# Mutating an antibody Fv against a SUKH-3 immunity protein

The target is a SUKH-3 immunity protein from Actinomycetes: MDRYELRAALLAAGVSPDAFQLADAHEYQPVPPDFWFLRPGDGGWEIGPYERGRYRRWRWYATEAEATAALFHILAEHPAP

The starting antibody Fv, numbered sequentially along each chain, is: VH: QVQLQESGPGLVKPSETLSLTCTVSGFSIRSIVVHWVRQAPGKGLEWLGVIDSQGFTVYNTPFTSRLTISVDTSKNQFSLKLSSVTAADTAVYYCARIEHGSFSHWGQGTLVTVSS VL: EIVLTQSPDFQSVTPKEKVTITCRASQSVDNNLHWYQQKPDQSPKLLIKHASELVSGIPSRFSGSGSGTDFTLTINSLEAEDAATYYCQQLNGTLITFGQGTKLEIK

The two are predicted to dock like this:
Amino acid sequence: MDRYELRAALLAAGVSPDAFQLADAHEYQPVPPDFWFLRPGDGGWEIGPYERGRYRRWRWYATEAEATAALFHILAEHPAP
Amino acid sequence: QVQLQESGPGLVKPSETLSLTCTVSGFSIRSIVVHWVRQAPGKGLEWLGVIDSQGFTVYNTPFTSRLTISVDTSKNQFSLKLSSVTAADTAVYYCARIEHGSFSHWGQGTLVTVSS
Amino acid sequence: EIVLTQSPDFQSVTPKEKVTITCRASQSVDNNLHWYQQKPDQSPKLLIKHASELVSGIPSRFSGSGSGTDFTLTINSLEAEDAATYYCQQLNGTLITFGQGTKLEIK
Repeated sequence: MDRYELRAALLAAGVSPDAFQLADAHEYQPVPPDFWFLRPGDGGWEIGPYERGRYRRWRWYATEAEATAALFHILAEHPAP
Repeated sequence: QVQLQESGPGLVKPSETLSLTCTVSGFSIRSIVVHWVRQAPGKGLEWLGVIDSQGFTVYNTPFTSRLTISVDTSKNQFSLKLSSVTAADTAVYYCARIEHGSFSHWGQGTLVTVSS
Repeated sequence: EIVLTQSPDFQSVTPKEKVTITCRASQSVDNNLHWYQQKPDQSPKLLIKHASELVSGIPSRFSGSGSGTDFTLTINSLEAEDAATYYCQQLNGTLITFGQGTKLEIK
């Protein structure tokens, strides 16, 4: 799964477009106060929270497919509290 | 509270373009995601597509050549255009919202009849 | 595409009876199967989400069960207001499909 497929799956599942930012595929402006990001970094792909104006790496993955699968699990596979 | 309201003409001639509007309220404009679903008289529900406030769309496969969904964020409005309509496109058209994979909010629906 | 097949298409029912409606998926959908009620000239109304989770405000006579490919909606003691058409729905990736519907009428 690439970032563009991830964007489609998250939106179809009802995840708020304000809850995530995906490099090139989904770049909402101005940035929301809190969201999860997926972007290239260190020859691979990083995901993590954006909080208080800061990007924080939570995990790094060698492939886009691994990063997108992980972010999907974080955002879409958490049932309602 | 989230509210969705469909509007548009009730009658469209064959081969012309069907145009509908969904007005959304009670929701942050940036977080608005709208689905379109239709139901032919006496028939079941059919998903058409989804759009977000940035204009990103996903269409159901049978409709990819005829369907355009768009957004005007200044008016809190989402639009549906279906080109080259036939009697098979006669239906009640709904805009709706999904939460965790299920449709939690529906508009009232608007009937569009395709007839000469 | 995942096809959802409901049974029966139509059923004439007596009040106070137990009613069972089934939905069979052509592929596993895990628990991602949801049920709706639609009365004439009304929008669909969500009853059960994720196979068995009763939505707040829905009467407890409604229940759902199943996982994978075989799902059931049960109305334990039918009331006259339950005359409606019932639909199952699933989401897989971006693909949303509905069952063909089951119409219940009161005898």

Every structure and every change in binding described here is a computed prediction, and none comes from a measurement.

Variant 1. The first mutation is S to H at heavy position 53, where the serine only grazes target Y28. In silico, the variant underperforms the starting sequence by a wide margin. It yields no reliable binding pose, so the idea that an imidazole ring is too bulky here remains a guess. The starting design stays as the parent sequence, the best so far and the basis for the next mutation.

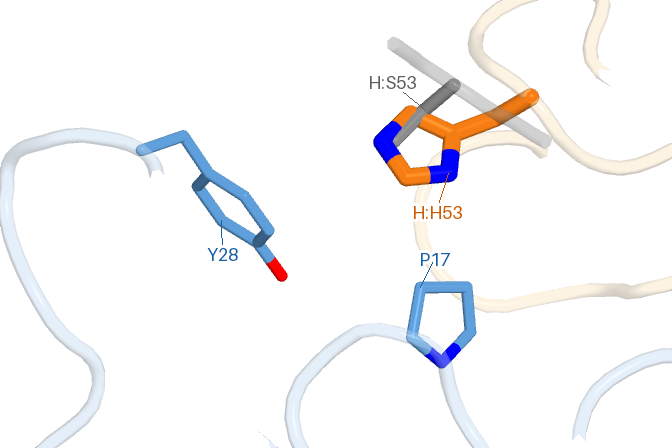
S to H at heavy position 53 beside target P17 and Y28, with the old side chain gray, the new one orange and target residues blue. Throughout, dashed lines are the polar contacts of just the one model drawn; some don't hold up in repeat predictions, and the text doesn't count them.

Variant 2. Two mutations come together: R to F at heavy position 30 and T to A at light position 94. The arginine forms a salt bridge with target D18, and both packs against and hydrogen-bonds to target Y28 and P30. The threonine rests on target A8 and A12. The variant roughly matches the parent sequence and is not kept. Heavy F30 retains only the backbone hydrogen bond to Y28, and light A94 touches only A8. The lost contacts may be worth little, although one mutation could be offsetting the other.

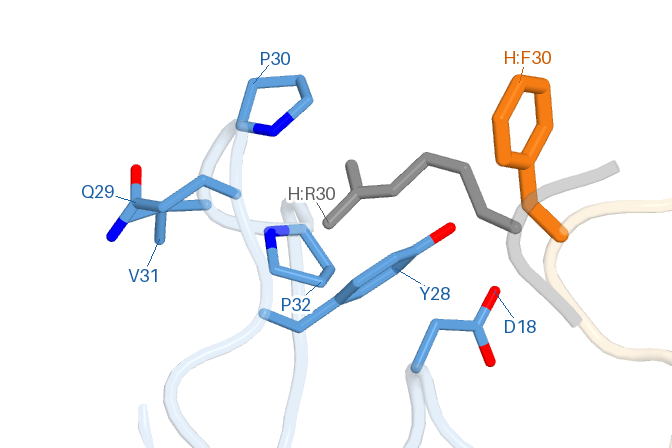
R to F at heavy position 30, with target D18 and the stretch from Y28 to P32.

Variant 3. Next is S to I at heavy position 53, again replacing the serine at the edge of target Y28. This variant underperforms the parent sequence, and its placement on the target is uncertain. With both a ring and a branched hydrocarbon faring worse, the position seems to prefer something small.

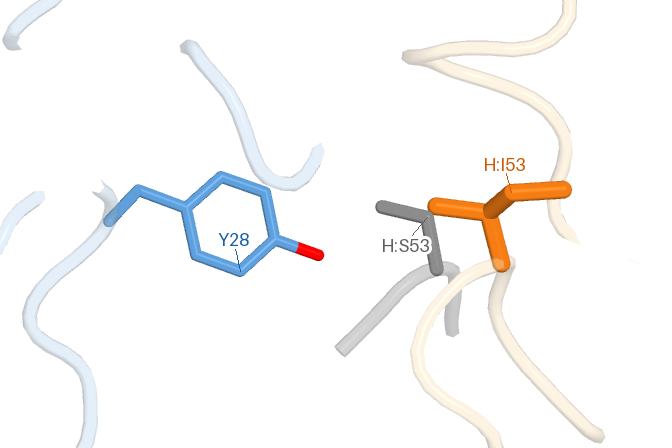
S to I at heavy position 53, next to target Y28.

Variant 4. V to W at heavy position 33 replaces a valine that lies against target P17. The result falls far short of the parent sequence. No dependable pose emerges, but the large indole plausibly cannot fit where a compact valine meets the proline ring.

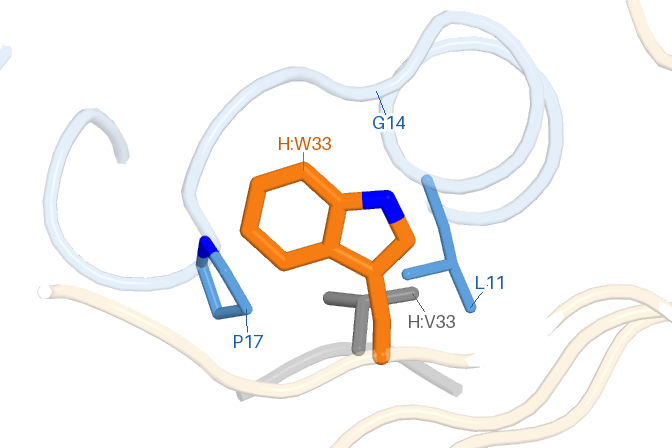
V to W at heavy position 33, with target L11, G14 and P17.

Variant 5. H to L at heavy position 35 changes a histidine that sits on A12, in a target helix. The leucine variant underperforms, and its contacts cannot be read with confidence. Leucine might seem a natural partner for alanine, but the flat shape or hydrogen-bonding ability of histidine may matter more than hydrophobicity.

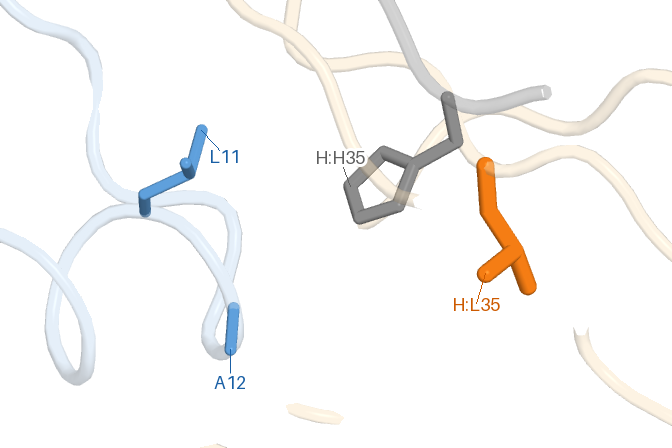
H to L at heavy position 35, near target L11 and A12.

Variant 6. G to M at heavy position 101 adds a side chain in CDR-H3, where the glycine makes a backbone-to-backbone hydrogen bond with target A13. In silico, this variant strongly outperforms the parent sequence. Methionine keeps the hydrogen bond and packs against target A13 and F72, while light L91 loses its contact with A13. The long, flexible side chain probably covers a hydrophobic patch that glycine cannot reach. Heavy M101 is carried forward.

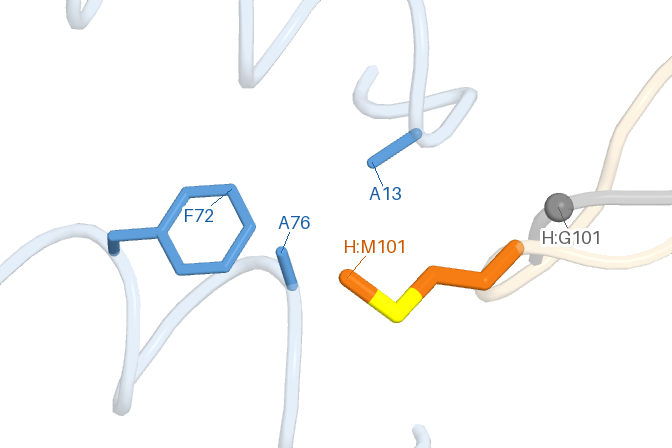
G to M at heavy position 101, with target A13, F72 and A76.

Variant 7. S to N at heavy position 31 alters a serine that brushes target S16, P17 and D18. The variant underperforms the new parent sequence. Asparagine makes the same faint contacts, while neighboring heavy R30 loses its packing and backbone hydrogen bond with target Y28. The larger residue may nudge CDR-H1 out of place without adding anything of its own.

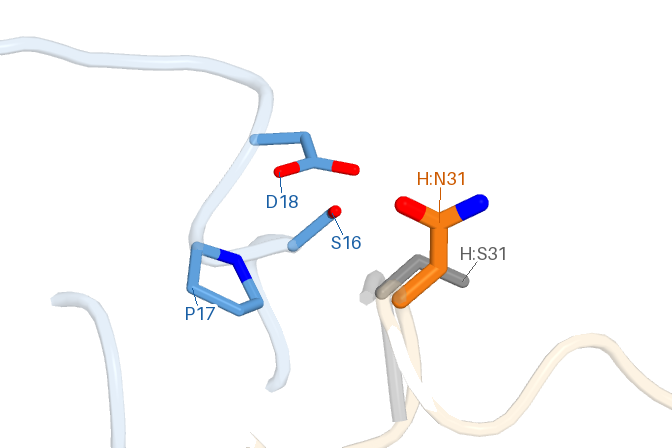
S to N at heavy position 31, alongside target S16, P17 and D18.

Variant 8. The mutation is V to Y at heavy position 33, where the valine now contacts both L11 and P17 of the target. The parent sequence comes out far ahead. Tyrosine packs against target L11 and G14 and hydrogen-bonds to the G14 backbone, and light T94 picks up target A9. However, the P17 contact disappears, and heavy R30 loses its hold on target Y28 and its hydrogen bond to P30. As with tryptophan, an aromatic ring seems too large here, even when it brings a new hydrogen bond.

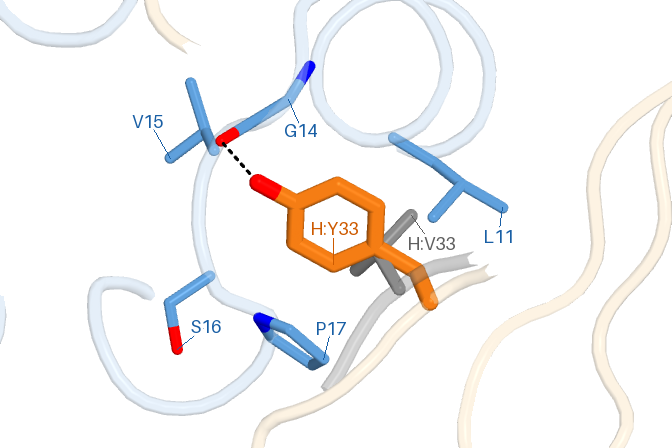
V to Y at heavy position 33, with target L11 and the loop from G14 to P17.

Variant 9. This variant combines H to Y at heavy position 35 with D to V at heavy position 52. The histidine touches target A12, and the aspartate touches target L11. Together the mutations underperform badly, leaving no trustworthy pose. Crowding at the helix or the loss of a useful polar group could be responsible, but the two effects cannot be separated.

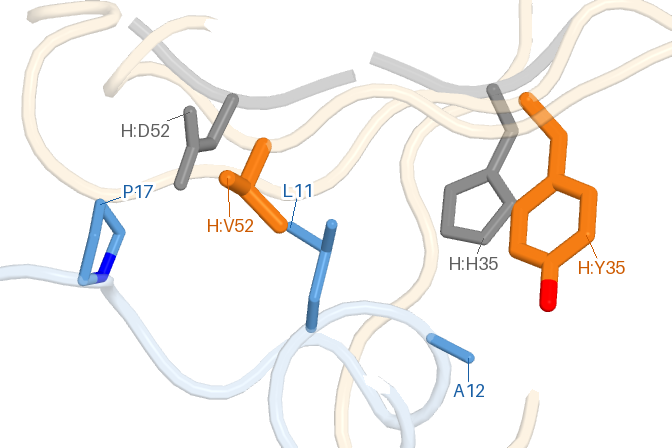
H to Y at heavy position 35 and D to V at heavy position 52, overlaid on the parent pose with target L11, A12 and P17.

Variant 10. F to L at heavy position 56 removes a ring that lies across target R7, A8 and L11. Predicted binding drops far below that of the parent sequence. Leucine hardly reaches R7 and L11. Other contacts shift: the gains include a salt bridge from heavy D52 to target R7, and the losses include hydrogen bonds from heavy R30 to target Y28 and P30. The broad face of phenylalanine probably covers this helix in a way leucine cannot.

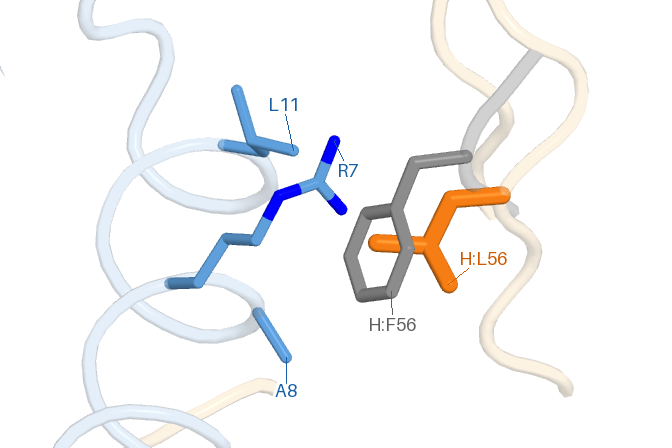
F to L at heavy position 56, with target R7, A8 and L11.

Variant 11. Here F to L at heavy position 56 is paired with G to L at light position 93. The phenylalanine covers target R7, A8 and L11, while the glycine skims target A9 and A12. This pair also underperforms heavily, with no convincing pose to inspect. Losing the ring could be explanation enough, and the added light-chain leucine does not rescue it.

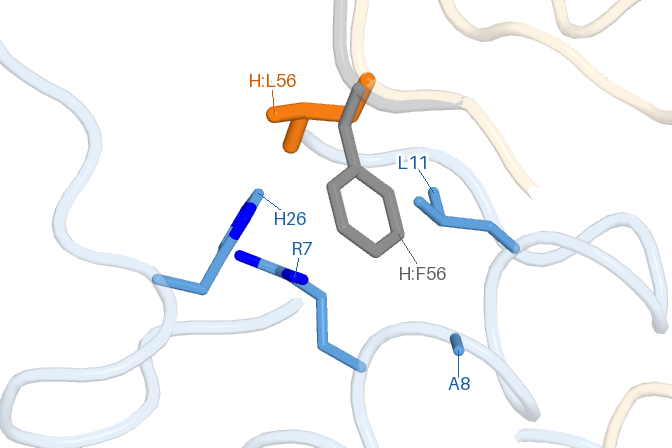
F to L at heavy position 56, with target R7, A8, L11 and H26.

Variant 12. M to L at heavy position 101 swaps out the methionine that contacts target A13 and F72. The variant and the parent sequence come out about level, so methionine stays. Leucine preserves the backbone hydrogen bond and packing at A13 but misses F72. Meanwhile, heavy R30 gains a hydrogen bond to target Y28, and heavy H100 gains one to the backbone of target A76. Covering A13 with a hydrophobic side chain may matter more than reaching F72, or the new bonds may compensate.

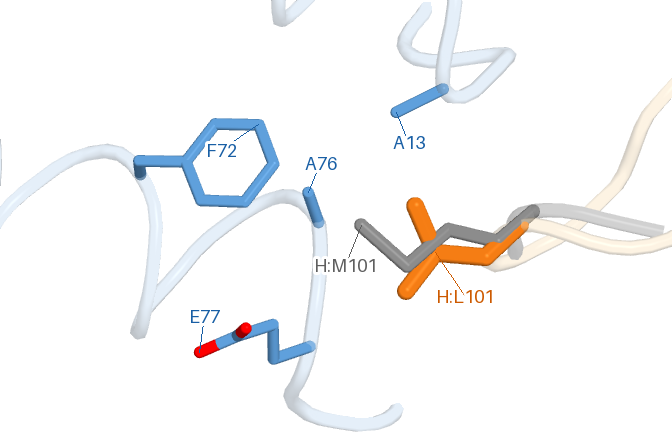
M to L at heavy position 101, among target A13, F72, A76 and E77.

Variant 13. I to V at heavy position 98 trims one carbon from a residue resting against target A13 and G14. The variant outperforms the parent sequence in silico. Valine keeps both contacts, light T94 gains target A9, and heavy M101 slips off target F72. These changes do not clearly explain the improvement, though a shorter side chain might let CDR-H3 settle more comfortably. Heavy V98 joins M101 in the parent sequence.

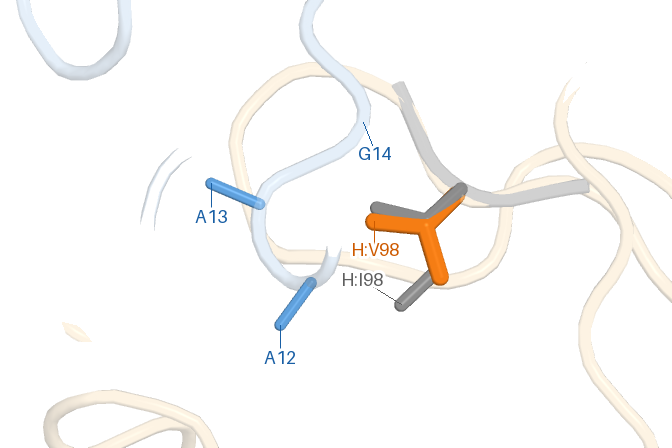
I to V at heavy position 98, beside target A12, A13 and G14.

Variant 14. F to W at heavy position 56 enlarges the ring that spans target R7, A8 and L11. Tryptophan underperforms, and it packs against R7 alone. Several contacts appear elsewhere, including the salt bridge from heavy D52 to target R7, but heavy R30, V50 and S53 lose contacts with target P30, L11 and Y28, respectively. Taken with the leucine result, this suggests that the site needs the particular size and shape of phenylalanine.

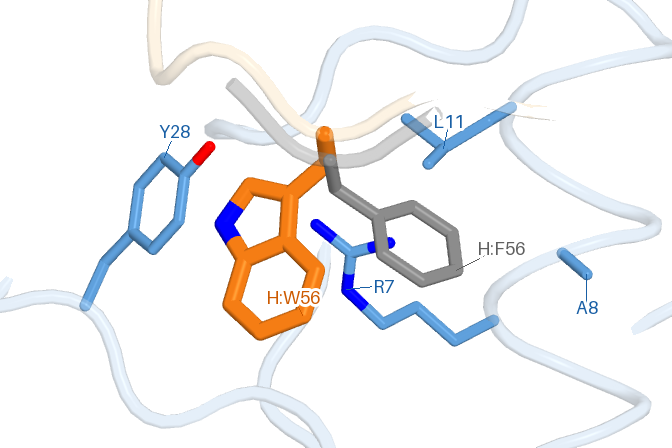
F to W at heavy position 56, with target R7, A8, L11 and Y28.

Variant 15. D to F at heavy position 52 comes with I to Y at light position 96. The aspartate leans on target L11, and the isoleucine just reaches target A12. The variant underperforms the parent sequence by a large margin and cannot be placed reliably on the target. Two new rings may overcrowd the helix face, though neither can be blamed individually.

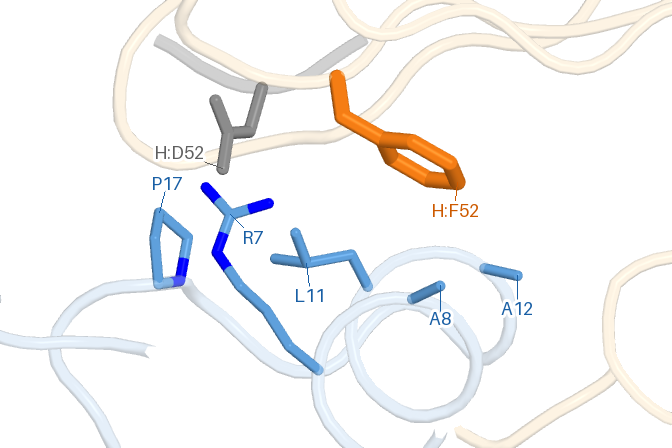
D to F at heavy position 52, with target R7, A8, L11, A12 and P17.

Variant 16. The mutations are H to Y at heavy position 100 and N to P at light position 32. The histidine contacts target P79, and the asparagine lightly touches target E77. In silico, the pair outperforms the parent sequence, and both are kept. Tyrosine packs against target H78 and P79 and makes a backbone-to-backbone hydrogen bond with A13, while proline has no lasting target contact. Heavy M101 gains target F72 and E77, and heavy S31 gains a backbone hydrogen bond to target S16. Heavy R30 gives up its salt bridge with target D18, and heavy S53 its hydrogen bond to target Y28. The tyrosine ring may improve packing and the proline may stiffen CDR-L1, but the credit belongs to the pair.

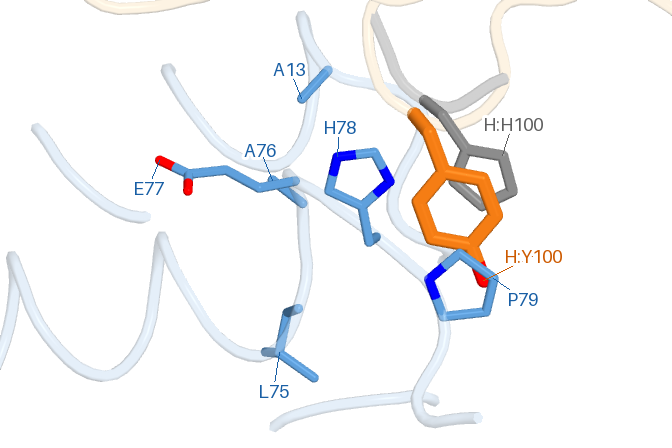
H to Y at heavy position 100, with target A13 and the stretch from L75 to P79.

The best design overall is variant 16, which carries heavy V98, Y100 and M101 along with light P32. It far outperforms the starting design in silico, and its interface is predicted with moderate confidence.

Its sequence is: VH: QVQLQESGPGLVKPSETLSLTCTVSGFSIRSIVVHWVRQAPGKGLEWLGVIDSQGFTVYNTPFTSRLTISVDTSKNQFSLKLSSVTAADTAVYYCARVEYMSFSHWGQGTLVTVSS VL: EIVLTQSPDFQSVTPKEKVTITCRASQSVDNPLHWYQQKPDQSPKLLIKHASELVSGIPSRFSGSGSGTDFTLTINSLEAEDAATYYCQQLNGTLITFGQGTKLEIK

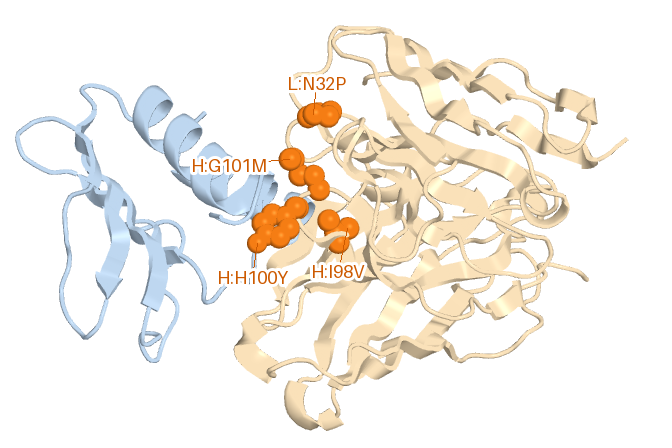
The whole final complex, with the target pale blue, the binder pale orange and the side chains that differ from the start as orange spheres.

For this target, the predictions favor a close, mostly hydrophobic fit around its helix from R7 to A13. Phenylalanine at heavy 56 covers target R7, A8 and L11, a compact valine at heavy 33 meets L11, and histidine at heavy 35 packs against A12 and hydrogen-bonds to its backbone. Light L91 and T94 line the same helix. Heavy R30 holds the target loop at Y28 and P30, although its salt bridge to D18 appears dispensable.

In CDR-H3, the predictions favor valine over isoleucine at heavy 98 and a flexible hydrophobic residue, methionine or leucine, at heavy 101. Tyrosine at heavy 100, tested only alongside light P32, extends the interface over target H78 and P79. The backbones of heavy 100 and 101 both hydrogen-bond to target A13.

The predictions disfavor aromatic rings at heavy 33, leucine at heavy 35, leucine or tryptophan at heavy 56, and the larger replacements tried for the serines at heavy 31 and 53. Hydrophobic replacements for heavy D52 also look risky, though they appear only in paired mutations. Several underperforming variants gain a hydrogen bond or salt bridge, so a new polar contact seems a poor trade for disturbing the packing already in place.